The target is a polymerase nucleotidyl transferase domain-containing protein from Geomicrobium sp. JCM 19037, or possibly one domain of it: METLMEVAKAIADTYDTHLPYAELLLVGGSVARGRADEDSDLELNVLWKNPPSDDDRLKPIGVHKGTLLEFYPFEENEWSESYEINGLKIEMSHYLTEYAMQTIEDVLVQYDPAIDKQWLISSIQDGIALGNEEWFHHLQQRVMCYPEVEKRDDRPF

The starting binder is a 126-residue nanobody: QVQLQESGGGLVQAGGSLRLSCAASGSISKFYMIGWYRQAPGKEREFVAGILIYDVTAYADSVKGRFTISRDNAKNTVYLQMNSLKPEDTAVYYCAVILNRKRAFGFRNADAYDYWGQGTQVTVSS

This is the structural model for those sequences.
């Protein structure tokens, strides 16, 4: 039996081997928060120095003999796809590193209240990096100094 | 121009199996995607299964776990192994190709395909 983190590491190795513009792979979602169970999806995020091509996004799926479920173009600052490996669903999101860094600036320095930017900050706060851990740790420390603001219908500021 | 010829259709009892073949006139290793659609009487064509570059596969939810797509590049042939057939699988099955993809998306959209075969009938009796 292979754990979700073991699968994530195998995918990260594929990115390290074949995709030089992929700078960081983060594990997110229930796995990163320590709440995953056997039915959980594996949520992964990749930061790129340059825009990924369709080939870049499809190649790891092929290496792992995956079955594609959904494949979306660049939209709202994100590329995304989902696929299965041996019945495990993988949800992959791709962002430019520049976009992620600009989002951190917008929120932490410019006090931009946009909810999608707040969610990206939260994803960095909770994320587990596979590779480039020292660089990500420093980035994460910057973001962890930002007070967490949960946007719920029943919560005041 | 790419020509596609399906074969292997026929009549089968529910629970049975069939293997469809799609022979292509060009090298299938150069296609962005080759796959199968089906059309039942009175219904729209629907995606069944496909093989993309790097041997990435895709399946419709209704056939996942029962159907397996594969290819043999040396024979320029794509196969659809259909197991555990149900009467609902009765349709004309079409092979289709996307030669070159300029933008990522739409492989589940019939309008994205450049060439189509003439179809092969699959009939599943109860």
């Amino acid at each position: 039996m292979e754990t979700l983190m073991e699968v994530a590491k195998a995918i990260a190795d594929t990115y390290d081997t074949h995709l030089p513009y992929a700078e960081l792979l983060l594990v997110g979602g229930s796995v990163a928060r320590g709440r995953a169970d056997e039915d959980s999806d594996l949520e992964l995020n990749v930061l790129w120095k340059n825009p990924p091509s369709d080939d870049d996004r499809l190649k790891p799926i092929g290496v792992h003999k995956g079955t594609l479920l959904e494949f979306y173009p660049f939209e709202e600052n994100e590329w995304s796809e989902s696929y299965e490996i041996n019945g495990l669903k993988i949800e992959m999101s791709h962002y430019l590193t520049e976009y992620a860094m600009q989002t951190i600036e917008d929120v932490l320095v410019q006090y931009d209240p946009a909810i999608d930017k707040q969610w990206l900050i939260s994803s960095i706060q909770d994320g587990i990096a596979l590779g480039n851990e020292e660089w990500f740790h420093h980035l994460q420390q910057r973001v962890m100094c930002y007070p967490e603001v949960e946007k719920r219908d029943d919560r005041p500021f | 121009q790419v020509q596609l010829q399906e074969s292997g259709g026929g009549l089968v009892q529910a629970g049975g199996s069939l293997r469809l073949s799609c022979a292509a006139s060009g090298s299938i290793s150069k296609f962005y995607m080759i796959g199968w659609y089906r059309q039942a009487p009175g219904k729209e064509r629907e995606f069944v299964a496909g093989i993309l570059i790097y041997d990435v596969t895709a399946y419709a939810d209704s056939v996942k776990g029962r159907f397996t797509i594969s290819r043999d590049n040396a024979k320029n042939t794509v196969y659809l192994q259909m197991n555990s057939l149900k009467p609902e699988d009765t349709a004309v099955y079409y092979c289709a190709v996307i030669l070159n993809r300029k933008r990522a998306f739409g492989f589940r959209n019939a309008d994205a395909y450049d060439y189509w075969g003439q179809g092969t009938q699959v009939t599943v009796s109860s």

The site has a helical side, including target Asp55, Leu58, Lys59 and Ile61, and a strand that runs from target Thr67 toward Pro73. The nanobody's CDR2 loop touches both helix and strand, while CDR3 lies farther along the strand. Residues are numbered sequentially along each chain, not by an antibody scheme.

Every structure and outcome here comes from computation, not from an assay. Each mutant is made from, and compared with, the best design so far, called the baseline.

## Positions 52, 56 and 103

What happens to binding in the Leu52Phe+Val56Leu+Arg103Lys mutant? It is predicted to fall sharply.

In the baseline, binder Val56 rests against target Leu58 and Ile61. Binder Leu52 only grazes target Leu68, and binder Arg103 has no consistent partner. The mutant cannot be placed reliably on the target. Enlarging two CDR2 side chains may crowd the interface, but no single mutation can be blamed.

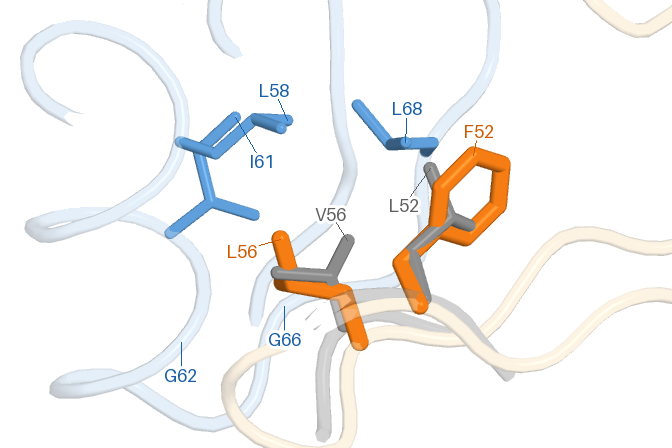
Binder Val56Leu and Leu52Phe, with old side chains in gray, new ones in orange, and target residues including Leu58, Ile61 and Leu68 in blue. The close-ups each come from a single predicted structure, whose polar contacts are dashed; the text follows the consensus of the predictions, so the two can differ.

## Threonine at 108

Should we worry that Arg108Thr might damage binding? Yes, binding is predicted to worsen.

Binder Arg108 makes a hydrogen bond to the backbone of target Leu69. Threonine is much shorter and may be unable to reach the strand, although the mutant yields no trustworthy complex in which to check.

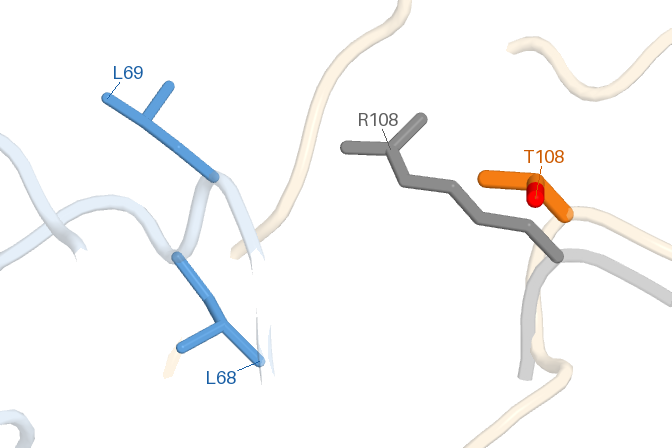
Binder Arg108Thr beside target Leu68 and Leu69.

## Phenylalanine at 54

Is Tyr54Phe favourable or unfavourable for binding? The prediction is favourable, and this mutant becomes the baseline.

Both rings lie against target Asp55, Leu58 and Lys59, so the contacts alone do not explain the gain. The mutation removes only a hydroxyl group. Perhaps that group, at the tip of a rigid ring, is awkwardly placed against the helix.

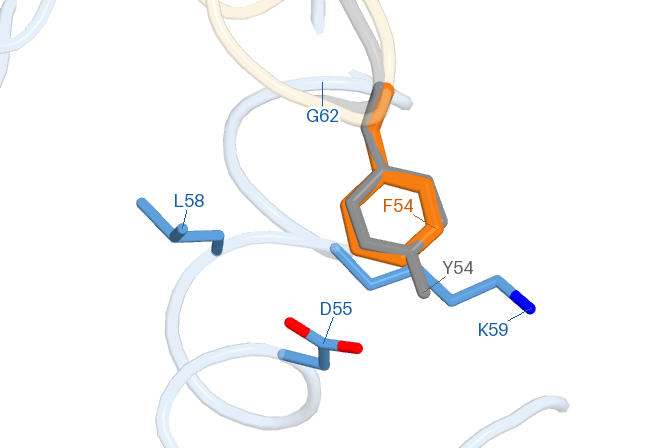
Binder Tyr54Phe with target Asp55, Leu58 and Lys59.

## Positions 56 and 57

How does binding fare with Val56Gly+Thr57Ile? It is predicted to be severely impaired.

Binder Thr57 hydrogen bonds to target Thr67 and pairs its backbone with that of target Leu68. Isoleucine lacks threonine's hydroxyl, while glycine at binder position 56 removes the side chain that meets target Leu58 and Ile61 and makes the loop more flexible. Either change could matter, and the mutant's position on the target is too uncertain to say more.

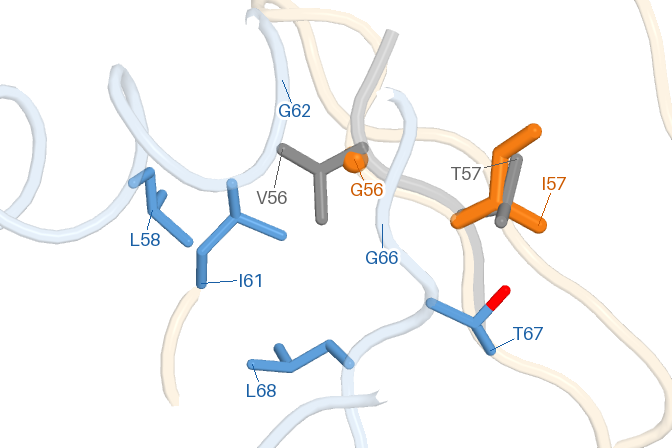
Binder Thr57Ile and Val56Gly, overlaid on the earlier design's pose, near target Leu58, Ile61, Thr67 and Leu68.

## Positions 57, 104 and 105

What does Thr57Ile+Ala104Leu+Phe105Tyr do to binding? Predicted binding goes up, and all three mutations are carried forward.

Binder Ala104 has no stable contact in this baseline, whereas the longer leucine reaches target Phe71. Binder Phe105 already touches target Phe71 and Pro73. Tyrosine keeps both, adds contact with target Tyr72 and Asp54, and hydrogen bonds to that aspartate. A ring with a hydroxyl seems well matched to an aromatic patch with an acidic edge.

Binder Ile57 loses the hydrogen bond to target Thr67 but keeps the backbone pairing with target Leu68. Its acceptance here suggests that glycine was the main problem in Val56Gly+Thr57Ile.

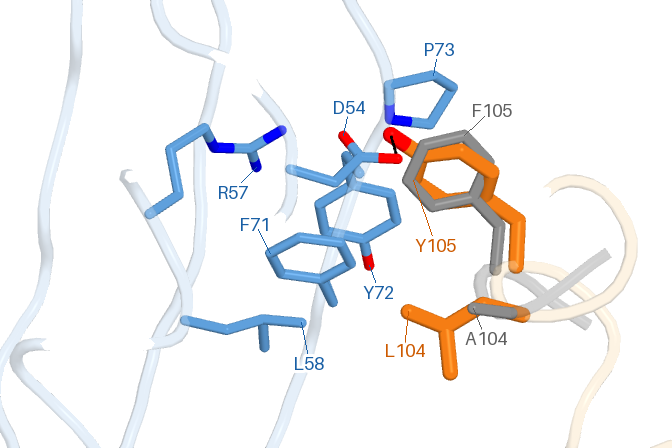
Binder Phe105Tyr and Ala104Leu with target Asp54, Phe71, Tyr72 and Pro73.

## Asparagine at 105

Is there reason to fear for binding with Tyr105Asn? Yes, it is expected to weaken.

Asparagine keeps only the contact with target Pro73, giving up target Phe71, Tyr72 and the hydrogen bond to Asp54. Polarity alone is apparently not enough: the tyrosine ring probably supplies both a packing surface and the reach to deliver its hydroxyl.

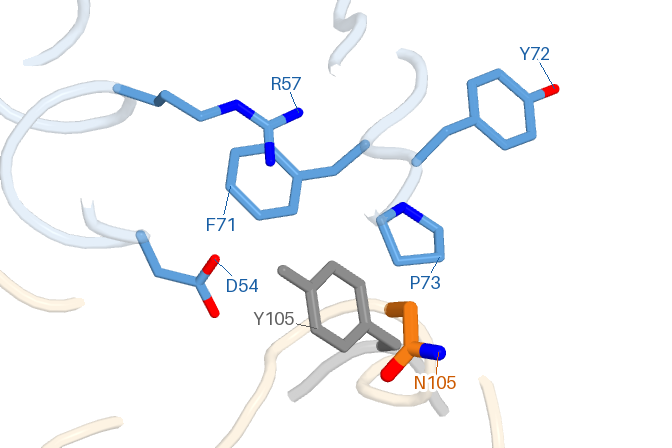
Binder Tyr105Asn near target Asp54, Phe71, Tyr72 and Pro73.

## Positions 52, 54 and 101

Does Leu52Tyr+Phe54Asn+Arg101Thr help or hurt binding? It is predicted to hurt a great deal.

No dependable bound structure emerges. The mutations remove the binder's Phe54 ring from the helix, put a bulky ring where binder Leu52 skims target Leu68, and eliminate a salt bridge that binder Arg101 makes with target Asp55 in this baseline. Their effects cannot be separated.

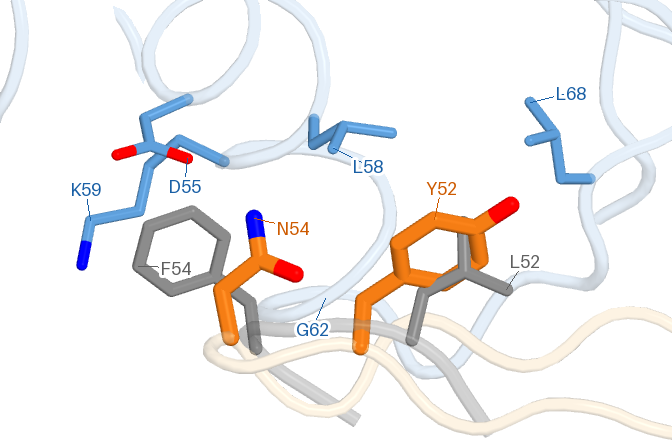
Binder Phe54Asn and Leu52Tyr with target Asp55, Leu58, Lys59 and Leu68.

## Positions 56, 104 and 105

How would we describe binding after Val56Gln+Leu104Ser+Tyr105Leu? Greatly impaired, according to the prediction.

Binder Val56 here touches target Leu58, Ile61 and Leu68, and binder Leu104 touches target Phe71. Both become polar, a plausible mismatch with such greasy partners. Leucine at binder position 105 also cannot make tyrosine's hydrogen bond to target Asp54. The mutant has no reliable placement, so these explanations rest on the old contacts.

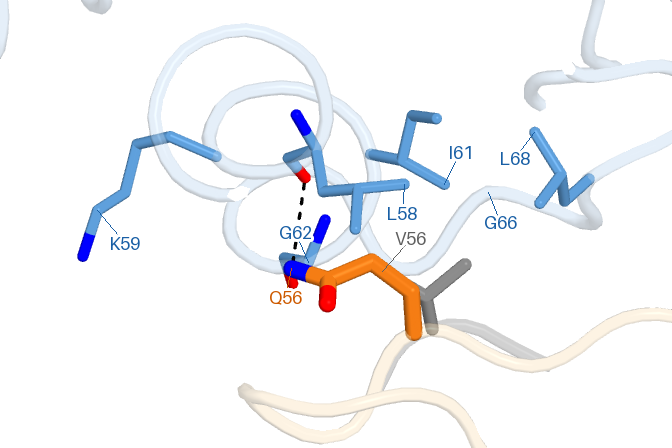
Binder Val56Gln among target Leu58, Ile61 and Leu68.

## Tyrosine at 54

Which way does binding move with Phe54Tyr? It is predicted to go down.

The restored tyrosine touches the same target residues, Asp55, Leu58 and Lys59, and even gains a hydrogen bond to Asp55. Phenylalanine has now beaten it in two backgrounds. An extra hydrogen bond need not be a net gain, possibly because both partners must give up water to form it.

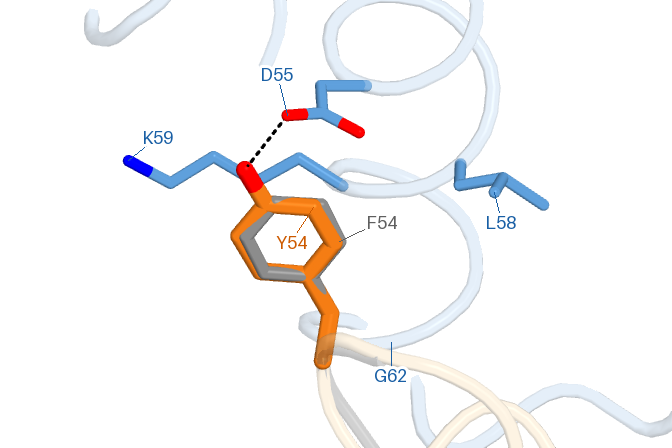
Binder Phe54Tyr beside target Asp55, Leu58 and Lys59.

## Positions 100 and 101

Should we be concerned that Asn100Asp+Arg101Pro could spoil binding? No, it is predicted to enhance it, and both mutations join the baseline.

The contacts do not account for this. Binder position 100 has no lasting target contact before or after. Binder Arg101 gives up its salt bridge to target Asp55, and the proline merely brushes target Asp54. Proline might stiffen CDR3 in a useful shape, but neither mutation is tested alone.

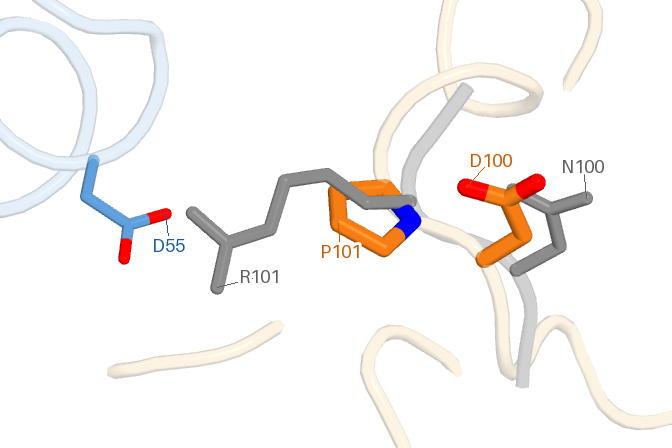
Binder Arg101Pro and Asn100Asp with target Asp55.

## Leucine at 56

Is Val56Leu good or bad for binding? The computed effect is strongly unfavourable.

Leucine retains valine's contacts with target Leu58 and Ile61 and also reaches target Gly62. Touching more of the target does not guarantee a better fit. The space probably suits a compact, beta-branched side chain, and a longer one may push the loop out of position. This mutation could also account for much of the loss in the first mutant.

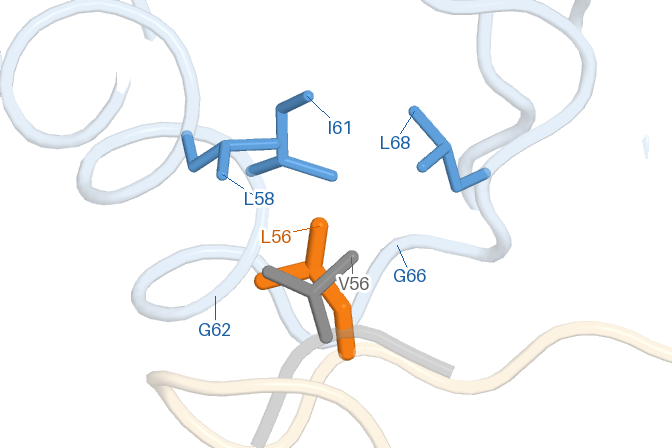
Binder Val56Leu near target Leu58, Ile61 and Gly62.

## Positions 53, 54 and 108

What is the binding outcome of Ile53Trp+Phe54Asp+Arg108Tyr? Modelled binding is much weaker.

The prediction does not settle on a convincing complex. Tryptophan adds considerable bulk where binder Ile53 lightly touches target Asp55 and Leu58. Aspartate in place of binder Phe54 could repel target Asp55, and replacing binder Arg108 risks its hydrogen bond to target Leu69. Any of these may contribute.

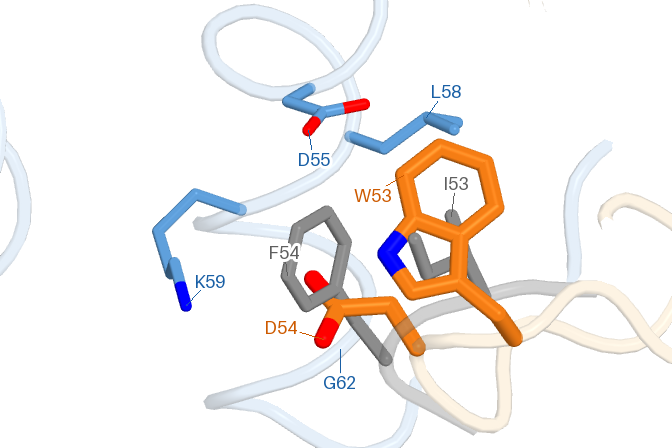
Binder Phe54Asp and Ile53Trp with target Asp55, Leu58 and Lys59.

## Alanine at 54

What becomes of binding with Phe54Ala? It is expected to drop.

Alanine still touches target Leu58 but no longer reaches target Asp55 or Lys59. The neighbours respond too: binder Ile53 settles against target Asp55 and Leu58, while binder Tyr32 loses its hydrogen bond to the former and its packing against the latter. A methyl group seems too small to cover this stretch of helix.

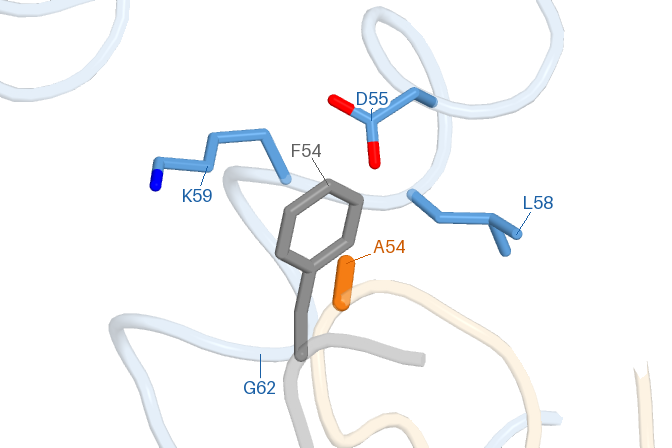
Binder Phe54Ala beside target Asp55, Leu58 and Lys59.

## Positions 53, 105 and 107

Might Ile53Val+Tyr105His+Phe107Ile wreck binding? Yes, a large loss is predicted.

Binder position 53 stays in glancing contact with the helix, and the visible changes are in CDR3. Binder His105 keeps only target Pro73 among tyrosine's partners, and binder Ile107 loses phenylalanine's contact with target Leu68. Binder Leu104 picks up target Leu58, but that apparently cannot make up for the packing lost along the strand.

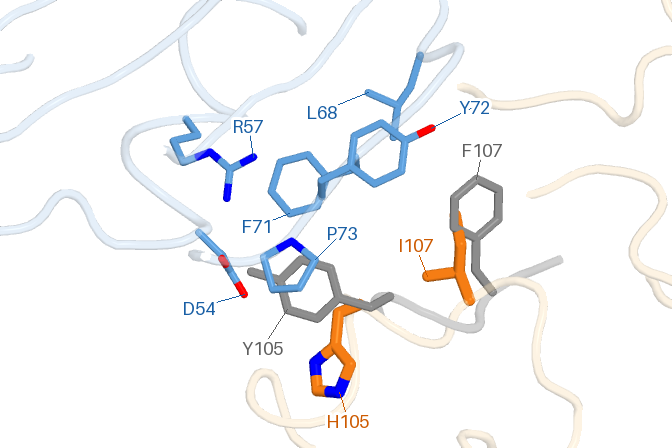
Binder Tyr105His and Phe107Ile with target Asp54, Leu68, Phe71 and Pro73.

## Glutamine at 54

Does Phe54Gln work for or against binding? Neither: it looks neutral in the prediction, and the baseline keeps phenylalanine.

Glutamine spans target Asp55, Leu58 and Lys59 as the ring does, and hydrogen bonds to Asp55. As with alanine, binder Ile53 gains contacts with target Asp55 and Leu58 while binder Tyr32 loses them. Binder Arg108 also adds a hydrogen bond to the backbone of target Leu68. These trades may roughly cancel, suggesting that suitable reach can stand in for a ring here.

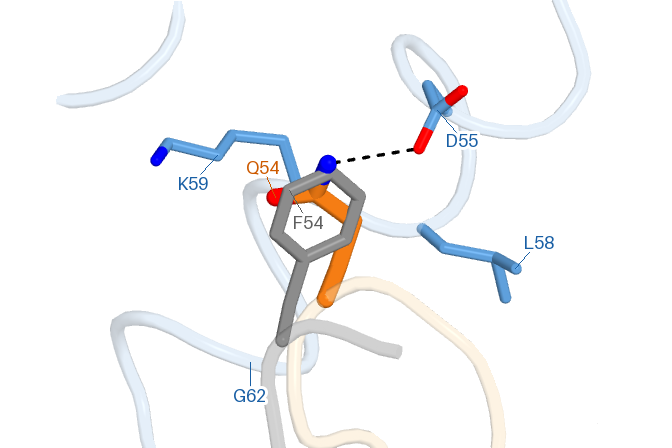
Binder Phe54Gln with target Asp55, Leu58 and Lys59.

## Positions 54, 105 and 107

How does binding turn out with Phe54Gln+Tyr105Met+Phe107Leu? It is predicted to be badly impaired, so the baseline stands.

Binder Gln54 hydrogen bonds to target Asp55 and lies against target Leu58 and Lys59. Nearby, binder Tyr32 shifts to target Asp54, and binder Ile53 meets target Asp55. In CDR3, however, neither Met105 nor Leu107 holds on to the target. Since Phe54Gln alone is neutral, losing the two CDR3 rings is the likelier cause.

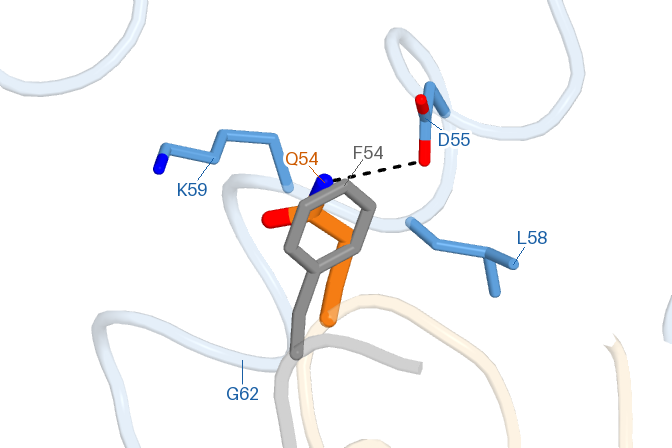
Binder Phe54Gln near target Asp55, Leu58, Lys59 and Gly62.

## What this target wants

The best design is the Asn100Asp+Arg101Pro mutant, which differs from the start by Tyr54Phe+Thr57Ile+Asn100Asp+Arg101Pro+Ala104Leu+Phe105Tyr. It is predicted to bind far better than the starting nanobody, with a confidently modelled interface.

Its sequence is: QVQLQESGGGLVQAGGSLRLSCAASGSISKFYMIGWYRQAPGKEREFVAGILIFDVIAYADSVKGRFTISRDNAKNTVYLQMNSLKPEDTAVYYCAVILDPKRLYGFRNADAYDYWGQGTQVTVSS

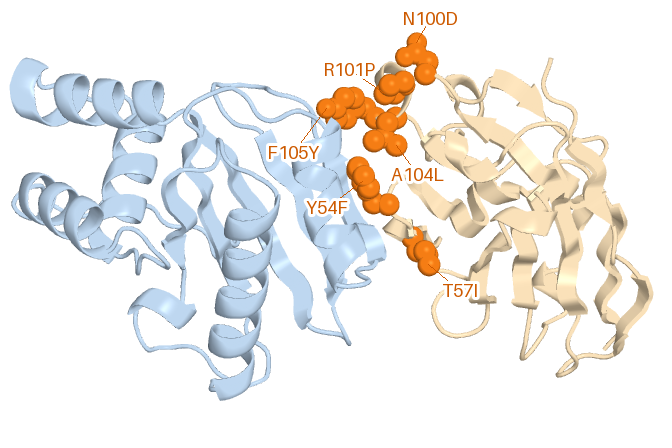
The whole final complex, with the target in pale blue, the binder in pale orange, and side chains that differ from the start as orange spheres.

Against the target helix, the predictions favour a close fit. Binder position 56 does best as a compact valine against target Leu58 and Ile61. Binder position 54 wants a side chain that spans target Asp55, Leu58 and Lys59, with phenylalanine and glutamine about equal and tyrosine and alanine behind. With phenylalanine in place, binder Tyr32 also holds target Asp55 and Leu58.

Along the strand, they favour aromatic rings and hydrogen bonds to the target backbone. Binder Tyr105 covers target Phe71, Tyr72 and Pro73 while bonding to Asp54, binder Phe107 covers target Leu68, and binder Arg108 reaches the backbone of target Leu69. Binder position 57 pairs with target Leu68 through its backbone as either threonine or isoleucine. The binder's Leu104, which meets target Phe71, and its Asp100 and Pro101 are supported only as parts of combinations. Binder Tyr59 against target Thr67 and the salt bridge from binder Lys64 to target Glu84 complete the interface, though neither is tested.

The predictions argue against lengthening binder Val56, shrinking Phe54 to alanine, exchanging Arg108 for threonine, or trading the rings at 105 and 107 for smaller or non-aromatic side chains.